Researcher: The target is the DnrO protein from Alphaproteobacteria, possibly just one domain of it.

Target sequence: MTALALCLVLGQPALAAGPHAHEGPTATTRPQLDHGKKWPTDDVLRRGMNDISLAMRQSLGPIHSNVFTSARYEALAARIQAQVDDVVGNCKLPEQADQQLHLVLEQIIDGAARMKSGTGRDEGAIKIVRALAQYGEYFDHAGWQPLKH

Starting minibinder: QRARRRARARANGPWEDRATVRPPGEPNPIAFIARRRGNRLTLVREEDGRVYEAEIIFEAEDAVIVRVNGRKYLVMLQ

Predicted complex (target, then binder):
Amino acid sequence: MTALALCLVLGQPALAAGPHAHEGPTATTRPQLDHGKKWPTDDVLRRGMNDISLAMRQSLGPIHSNVFTSARYEALAARIQAQVDDVVGNCKLPEQADQQLHLVLEQIIDGAARMKSGTGRDEGAIKIVRALAQYGEYFDHAGWQPLKH
Amino acid sequence: QRARRRARARANGPWEDRATVRPPGEPNPIAFIARRRGNRLTLVREEDGRVYEAEIIFEAEDAVIVRVNGRKYLVMLQ
Repeated sequence: MTALALCLVLGQPALAAGPHAHEGPTATTRPQLDHGKKWPTDDVLRRGMNDISLAMRQSLGPIHSNVFTSARYEALAARIQAQVDDVVGNCKLPEQADQQLHLVLEQIIDGAARMKSGTGRDEGAIKIVRALAQYGEYFDHAGWQPLKH
Repeated sequence: QRARRRARARANGPWEDRATVRPPGEPNPIAFIARRRGNRLTLVREEDGRVYEAEIIFEAEDAVIVRVNGRKYLVMLQ
């Protein structure tokens, strides 16, 4: 039901031109380039990833200084989760780019869950920083700035 | 401690668990019971019992990405 309420952007689903993900060898979970080139991005994806990056940039100093409280970790995780929900629901990439994006989002989701769960919160934050670095390496996002860790 | 939730998402056998979805524009997550059978997920909204049938298109440790009526959603697992 709610799936139909927000289908106002462009209205045209992406055509599935290539093969879908297959049950292949389990050796590769890292992103790949598109024949040596970064994957395209859209405005929704870039906005969401910019906000996640900003949230981490604002938090890493206090995290490094060990003054980031449990409540702040939970708020950070919630902010990141909201952006991931928005990207998943609204971004419109070609299928191959979308599948590559899912590999990055998987790491961000796991990192946010660890930040929220109480054990290894700082490891969750590090995982998100690494995932953001992968995003910048594999996706064409003008103005993307790596986080310093 | 092992991350056991990853095995659930990738076991390919049937399972049932609590889940949440926050569709874009919703201020709060919506609670569901998620029931997996093969490559499909049945989502039963806890508030009113409404049933949604979804195709699983990506699996992660604590989440699945599904397609419902052409739209993608992130389903967070308990």

Modeller: All the structures and effects on binding discussed here come from computational prediction, not from laboratory measurement.

Researcher: The first mutant is D62→E/K72→N. The binder's D62 sits in a loop near the like-charged target D110. Its K72, on strand 6, rests against target V88 and forms a salt bridge with D98. How does it fare?

Modeller: It is inferior by the score, and the model cannot place it reliably. Glutamate keeps the negative charge at 62, while asparagine is too short and neutral to replace lysine's salt bridge. That loss is a plausible cause, though the mutations aren't separated.

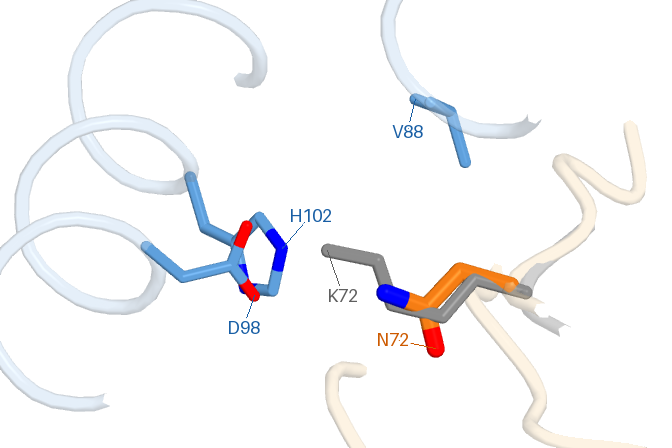
K72→N laid onto the parent's pose near V88, D98 and H102, with the old side chain gray, the new one orange and target residues blue. The close-ups each come from a single predicted structure, whose polar contacts are dashed; the description keeps to bonds found in a majority of the models.

Researcher: What about E61→D/L74→I? Binder E61 also lies near target D110, and L74, on strand 6, packs against target V88 and I109.

Modeller: By the score this is inferior, with no trustworthy pose. Aspartate leaves the like charges unresolved, and isoleucine branches closer to the backbone than leucine, which may spoil the hydrophobic fit. Either could be responsible.

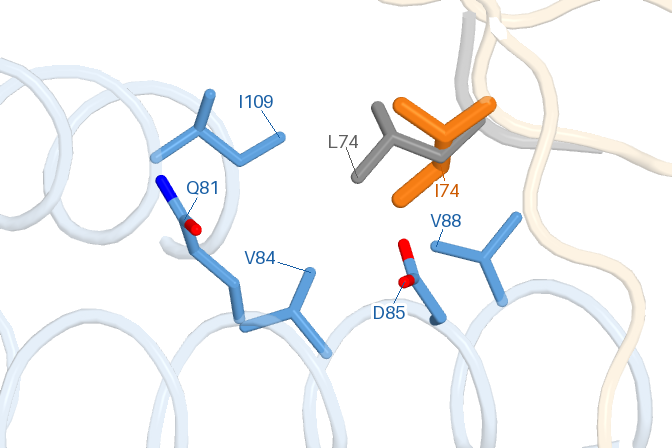
L74→I with target Q81, V84, D85, V88 and I109.

Researcher: P24→H changes a binder loop proline that lies against target G89 and N90. What happens?

Modeller: The mutant is inferior by the score, and its position on the target is uncertain. Proline stiffens a loop, and its compact ring can nestle against a helix where glycine leaves room. Histidine probably does neither as well.

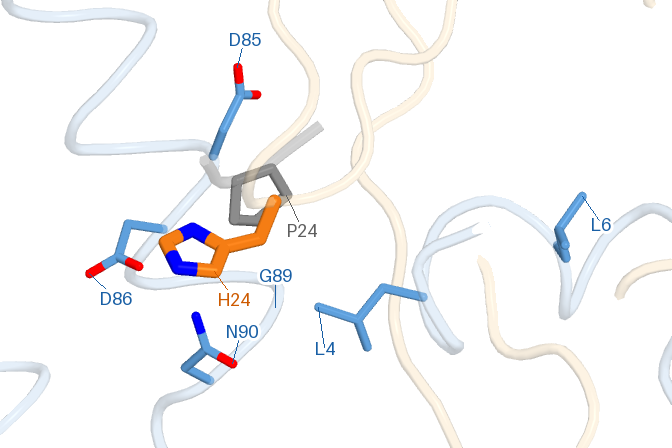
P24→H with target D85, D86, G89 and N90.

Researcher: Take I57→S/L74→R. Binder I57, on strand 4, only grazes target H102, while L74 has its contacts with V88 and I109.

Modeller: That one is far inferior by the score, and no dependable complex emerges. Arginine would bring a charge to a hydrophobic patch, and serine is a poorer strand former than isoleucine. Both mutants that replace L74 lose ground, suggesting leucine suits the site, but each has a second mutation.

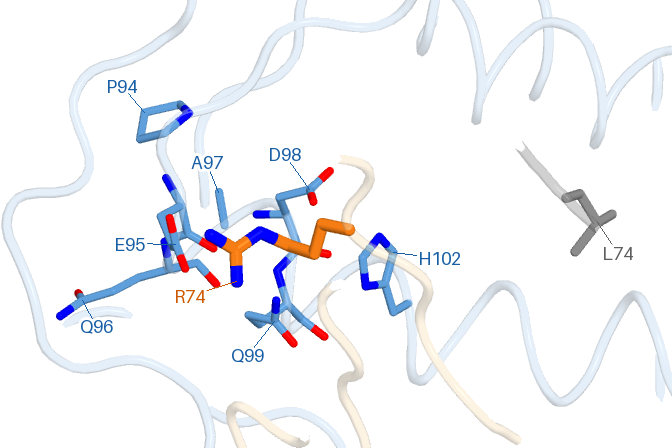
L74→R laid onto the parent's pose, with target residues P94 to Q99 and H102.

Researcher: And P23→N/A60→Q? Both are in binder loops. P23 makes no consistent target contact, and A60 touches target E106.

Modeller: By the score it is far inferior to the parent sequence, which is still the starting design. The model finds no convincing placement. Losing proline may loosen the loop carrying R22 and P24, or polar glutamine may fit poorly at 60; this pair can't tell us which.

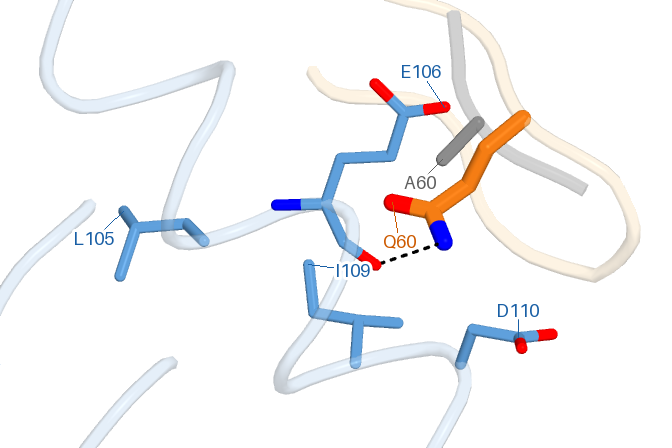
A60→Q with target L105, E106, I109 and D110.

Researcher: F58→H is on the binder's strand 4, where phenylalanine packs against H102, L103 and E106 of a target helix. What is the result?

Modeller: It is far superior by the score and becomes the parent sequence. H58 still lies against H102, gives up L103, and forms a hydrogen bond with E106. The likely reason is that histidine keeps a flat ring while offering the glutamate a polar partner, which phenylalanine cannot. As a single mutation, it earns the credit.

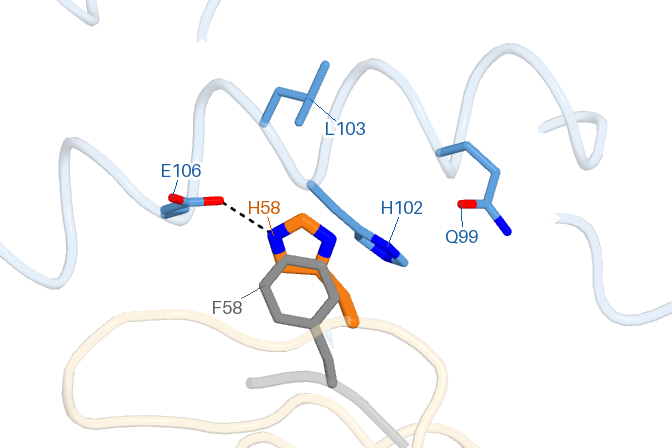
F58→H with target Q99, H102, L103 and E106.

Researcher: With H58 in place, how does R22→K do? This binder loop arginine now rests on target A82.

Modeller: The mutant comes out far inferior by the score. K22 only brushes D85, and the binder's P24 loses its contact with G89. Since the charge is unchanged, arginine's reach and broad, flat tip seem to be what holds this loop against the helix.

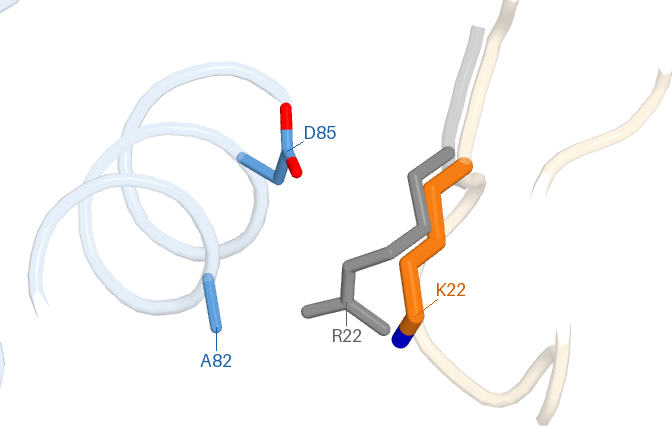
R22→K with target A82 and D85.

Researcher: R22→N replaces the same arginine on A82 with something short and neutral.

Modeller: It is inferior by the score. N22 makes only glancing contact with D85, the binder shifts, and P24 leaves G89 and N90 for D86. Neither replacement keeps the A82 packing, which again points to arginine's shape. The contacts don't explain why lysine costs more.

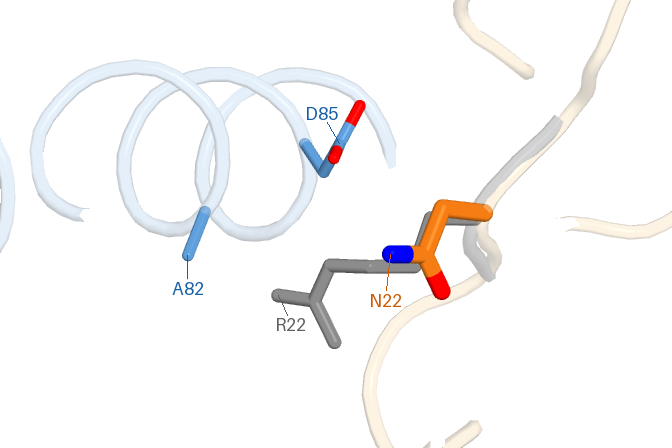
R22→N with target A82 and D85.

Researcher: What does K72→E do? In the current parent, the binder's K72 packs against V88, pairs with D98 and hydrogen-bonds to H102.

Modeller: By the score, the charge reversal is inferior. The binder adopts a different pose, in which E72 lies against target R130 and forms a salt bridge with it. Repulsion from D98 probably disfavors the original arrangement, and the new pairing doesn't make up for it.

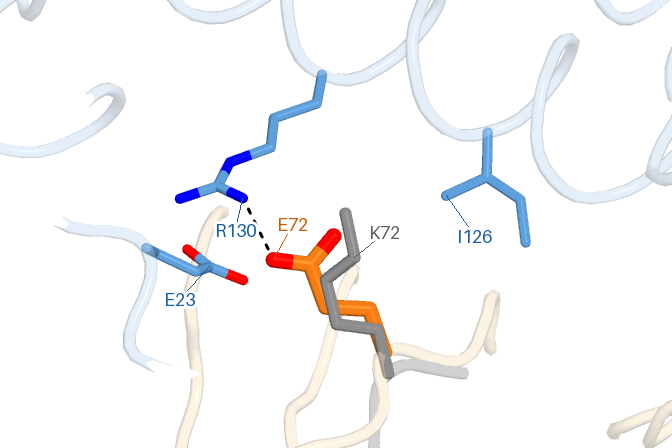
K72→E with the old binder laid onto the new pose, near target E23, I126 and R130.

Researcher: And K72→Q, with those same contacts to V88, D98 and H102 at stake?

Modeller: This is far inferior by the score, and the model settles on no reliable arrangement. Glutamine can hydrogen-bond but cannot form the salt bridge. With the asparagine and glutamate mutants, that suggests the site needs a long, positive side chain. Glutamate may suffer less because it finds another partner.

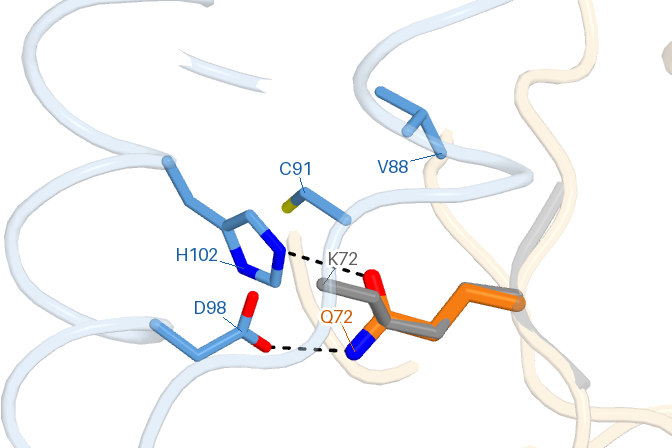
K72→Q with target V88, C91, D98 and H102.

Researcher: Next is I57→L/A60→M. In this parent, binder I57 packs against target H102, and A60 against E106.

Modeller: The pair is superior by the score, so both mutations join H58 in the parent sequence. The pose shifts: L57 only skims H102, M60 reaches I109 as well as E106, and binder K72 gains packing against D98. Methionine's flexible, nonpolar chain plausibly extends the hydrophobic contact in a way that alanine or polar glutamine would not, but no mutant isolates it.

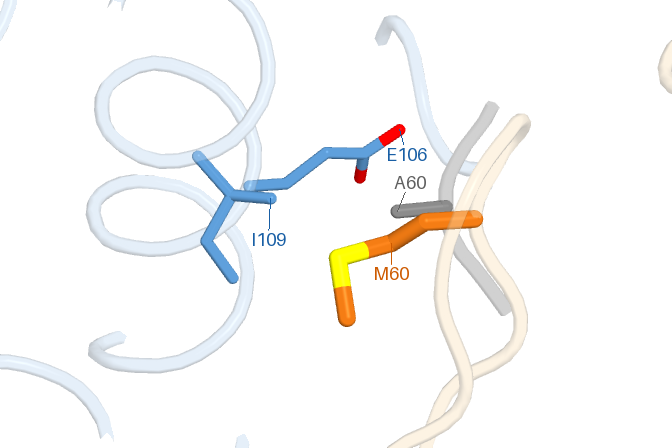
A60→M with target E106 and I109.

Researcher: Y73→F removes a hydroxyl from the binder's strand 6, where the tyrosine lies against target L10.

Modeller: It is level with the parent by the score, so tyrosine stays. F73 touches both V9 and L10 in a shifted pose. The ring appears to do the work here, with the hydroxyl dispensable.

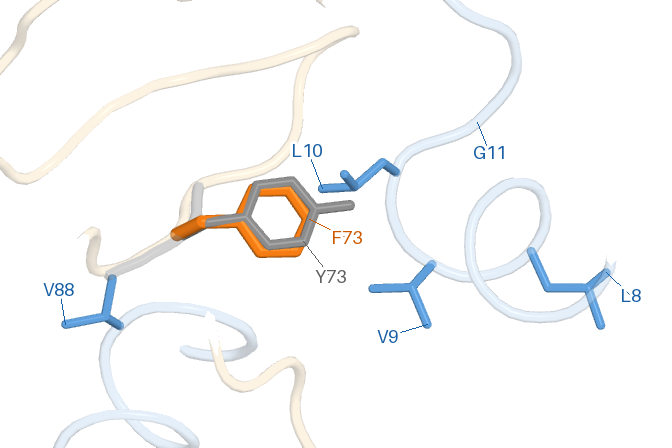
Y73→F with target L8, V9, L10, G11 and V88.

Researcher: How about E26→A/V44→T? Binder E26 is in a loop and V44 on strand 3, and neither keeps any regular contact with the target.

Modeller: The score is essentially unchanged, and the pair isn't kept. A26 grazes target L4, T44 still has no steady partner, and binder Y52 loses its packing on L10 as the pose moves. Both positions seem peripheral to the interface.

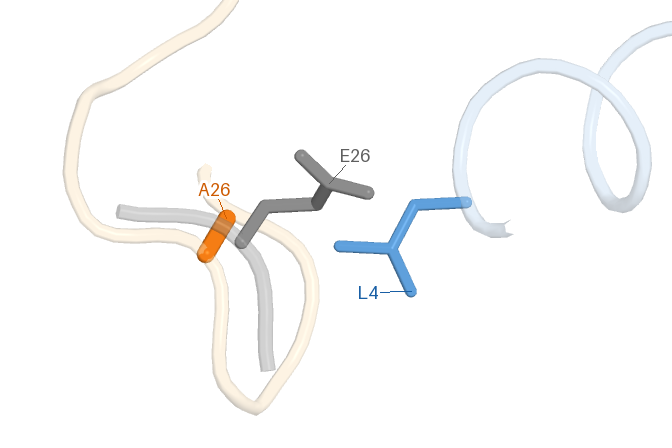
E26→A with target L4.

Researcher: A63→K is on the binder's strand 5, where alanine makes only faint contact with target I109.

Modeller: By the score it is far inferior. K63 does pack against I109, but the binder shifts, so L74 loses V88 and P24 loses G89. Binder E61 also moves away from D110, evidently too little compensation. The long side chain probably wedges into a spot better suited to a small one, gaining one contact at the expense of others.

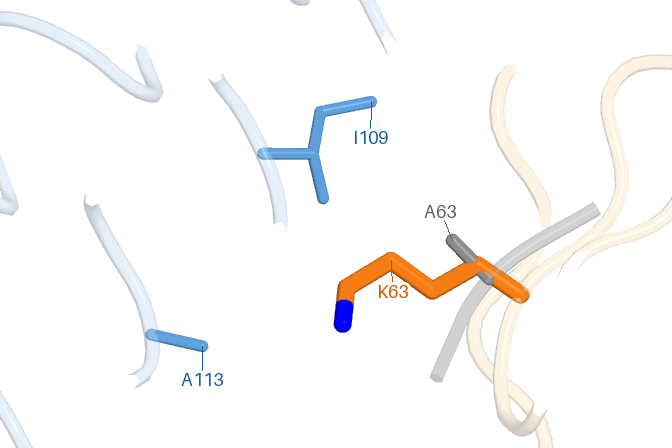
A63→K with target I109 and A113.

Researcher: Consider E55→N/R71→E. Binder E55, on strand 4, lightly touches target H20 and A21, and R71, on strand 6, just reaches G89 and N90.

Modeller: The mutant ties by the score, roughly, and the parent sequence stands. In the shifted pose N55 has no lasting contact, E71 forms a salt bridge with target K92, and binder R22 gains packing against D85. These additions bring no net benefit, perhaps because an exposed salt bridge competes with water.

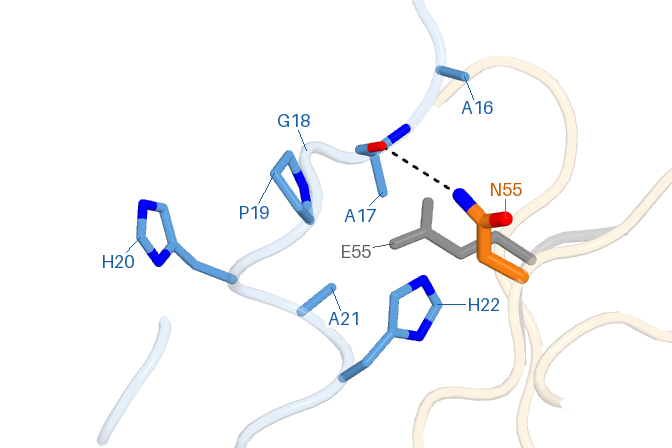
E55→N with target residues A16 to H22, including H20 and A21.

Researcher: What about E47→F/R71→V? The binder's loop residue E47 grazes target M1, and R71 has those light contacts with G89 and N90.

Modeller: There is little difference by the score, and neither mutation is carried forward. F47 finds no steady partner, V71 brushes G89, and binder Y52 comes off L10 as the pose shifts. Position 71 seems permissive, since positive, negative and nonpolar side chains all appear in comparable designs.

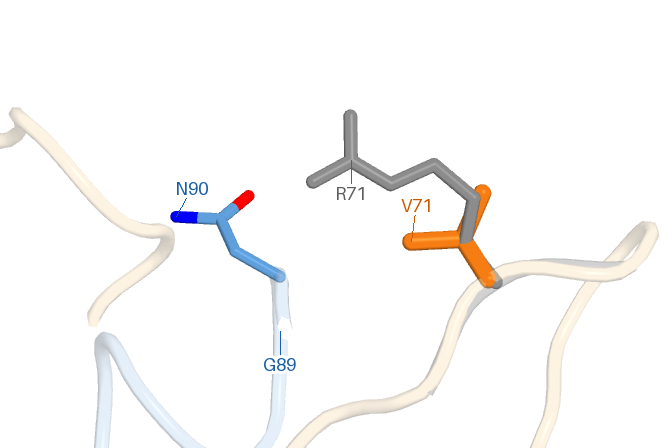
R71→V with target G89 and N90.

Researcher: M76→H changes a strand 6 binder residue that packs against target Q81 and I109.

Modeller: By the score, the two are about even, so methionine remains. The pose shifts and H76 hydrogen-bonds to target D85. It looks like an equal trade of packing for a polar contact.

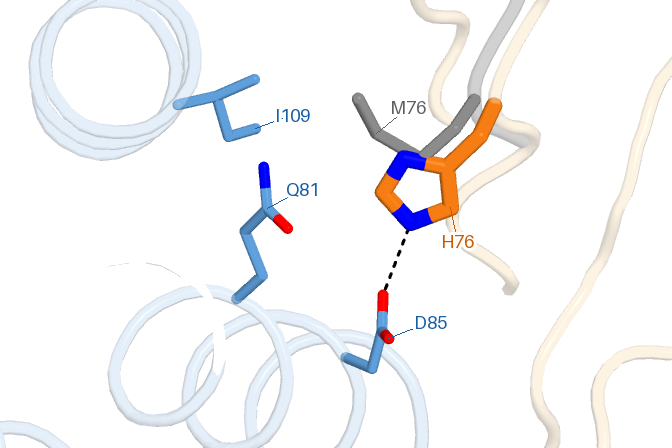
M76→H with target Q81, D85 and I109.

Researcher: Which design is best overall?

Modeller: The one carrying I57→L/F58→H/A60→M. It is far superior to the start by the score, and its interface is predicted with confidence.

Final sequence: QRARRRARARANGPWEDRATVRPPGEPNPIAFIARRRGNRLTLVREEDGRVYEAEILHEMEDAVIVRVNGRKYLVMLQ

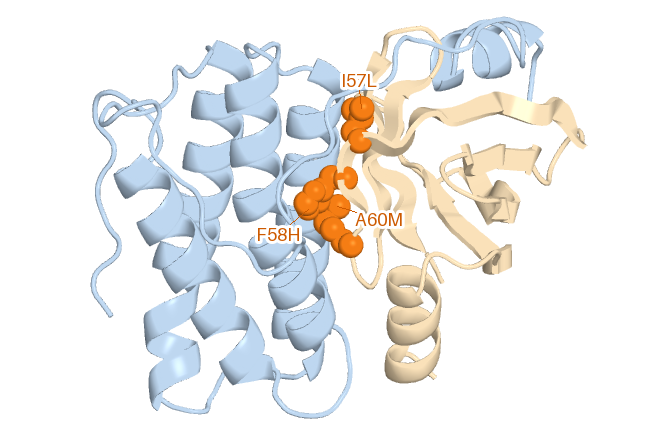
The whole final complex, with the target pale blue, the binder pale orange and the side chains that differ from the start as orange spheres.

Researcher: What does this target want from a binder?

Modeller: The predictions favor a sheet laid against the target helices bearing V88 and H102 to I109, with hydrophobic packing beside well-placed polar partners. The strongest evidence is for histidine at binder position 58, hydrogen-bonding to target E106; lysine at 72, pairing with D98; and arginine at 22 with proline at 24, holding a loop against A82, G89 and N90.

The modelled hydrophobic contact comes from binder L74 on V88 and I109, I65 on V88 and H102, and M60, adopted together with L57, on E106 and I109. Binder F32, Y52 and an aromatic ring at 73 also meet target L10, though Y52 can lose that contact at no evident cost. Position 76 accepts methionine or histidine, and 26, 44, 47, 55 and 71 appear tolerant. Binder E61 and D62 remain near the like-charged D110, and no mutant tests removing those charges.

The predictions disfavor losing the positive charge at 72, replacing R22 even with lysine, swapping P24 for histidine, putting a long side chain at 63 and, less certainly, replacing L74. A new contact or salt bridge is not enough by itself, particularly if it displaces the packing already there.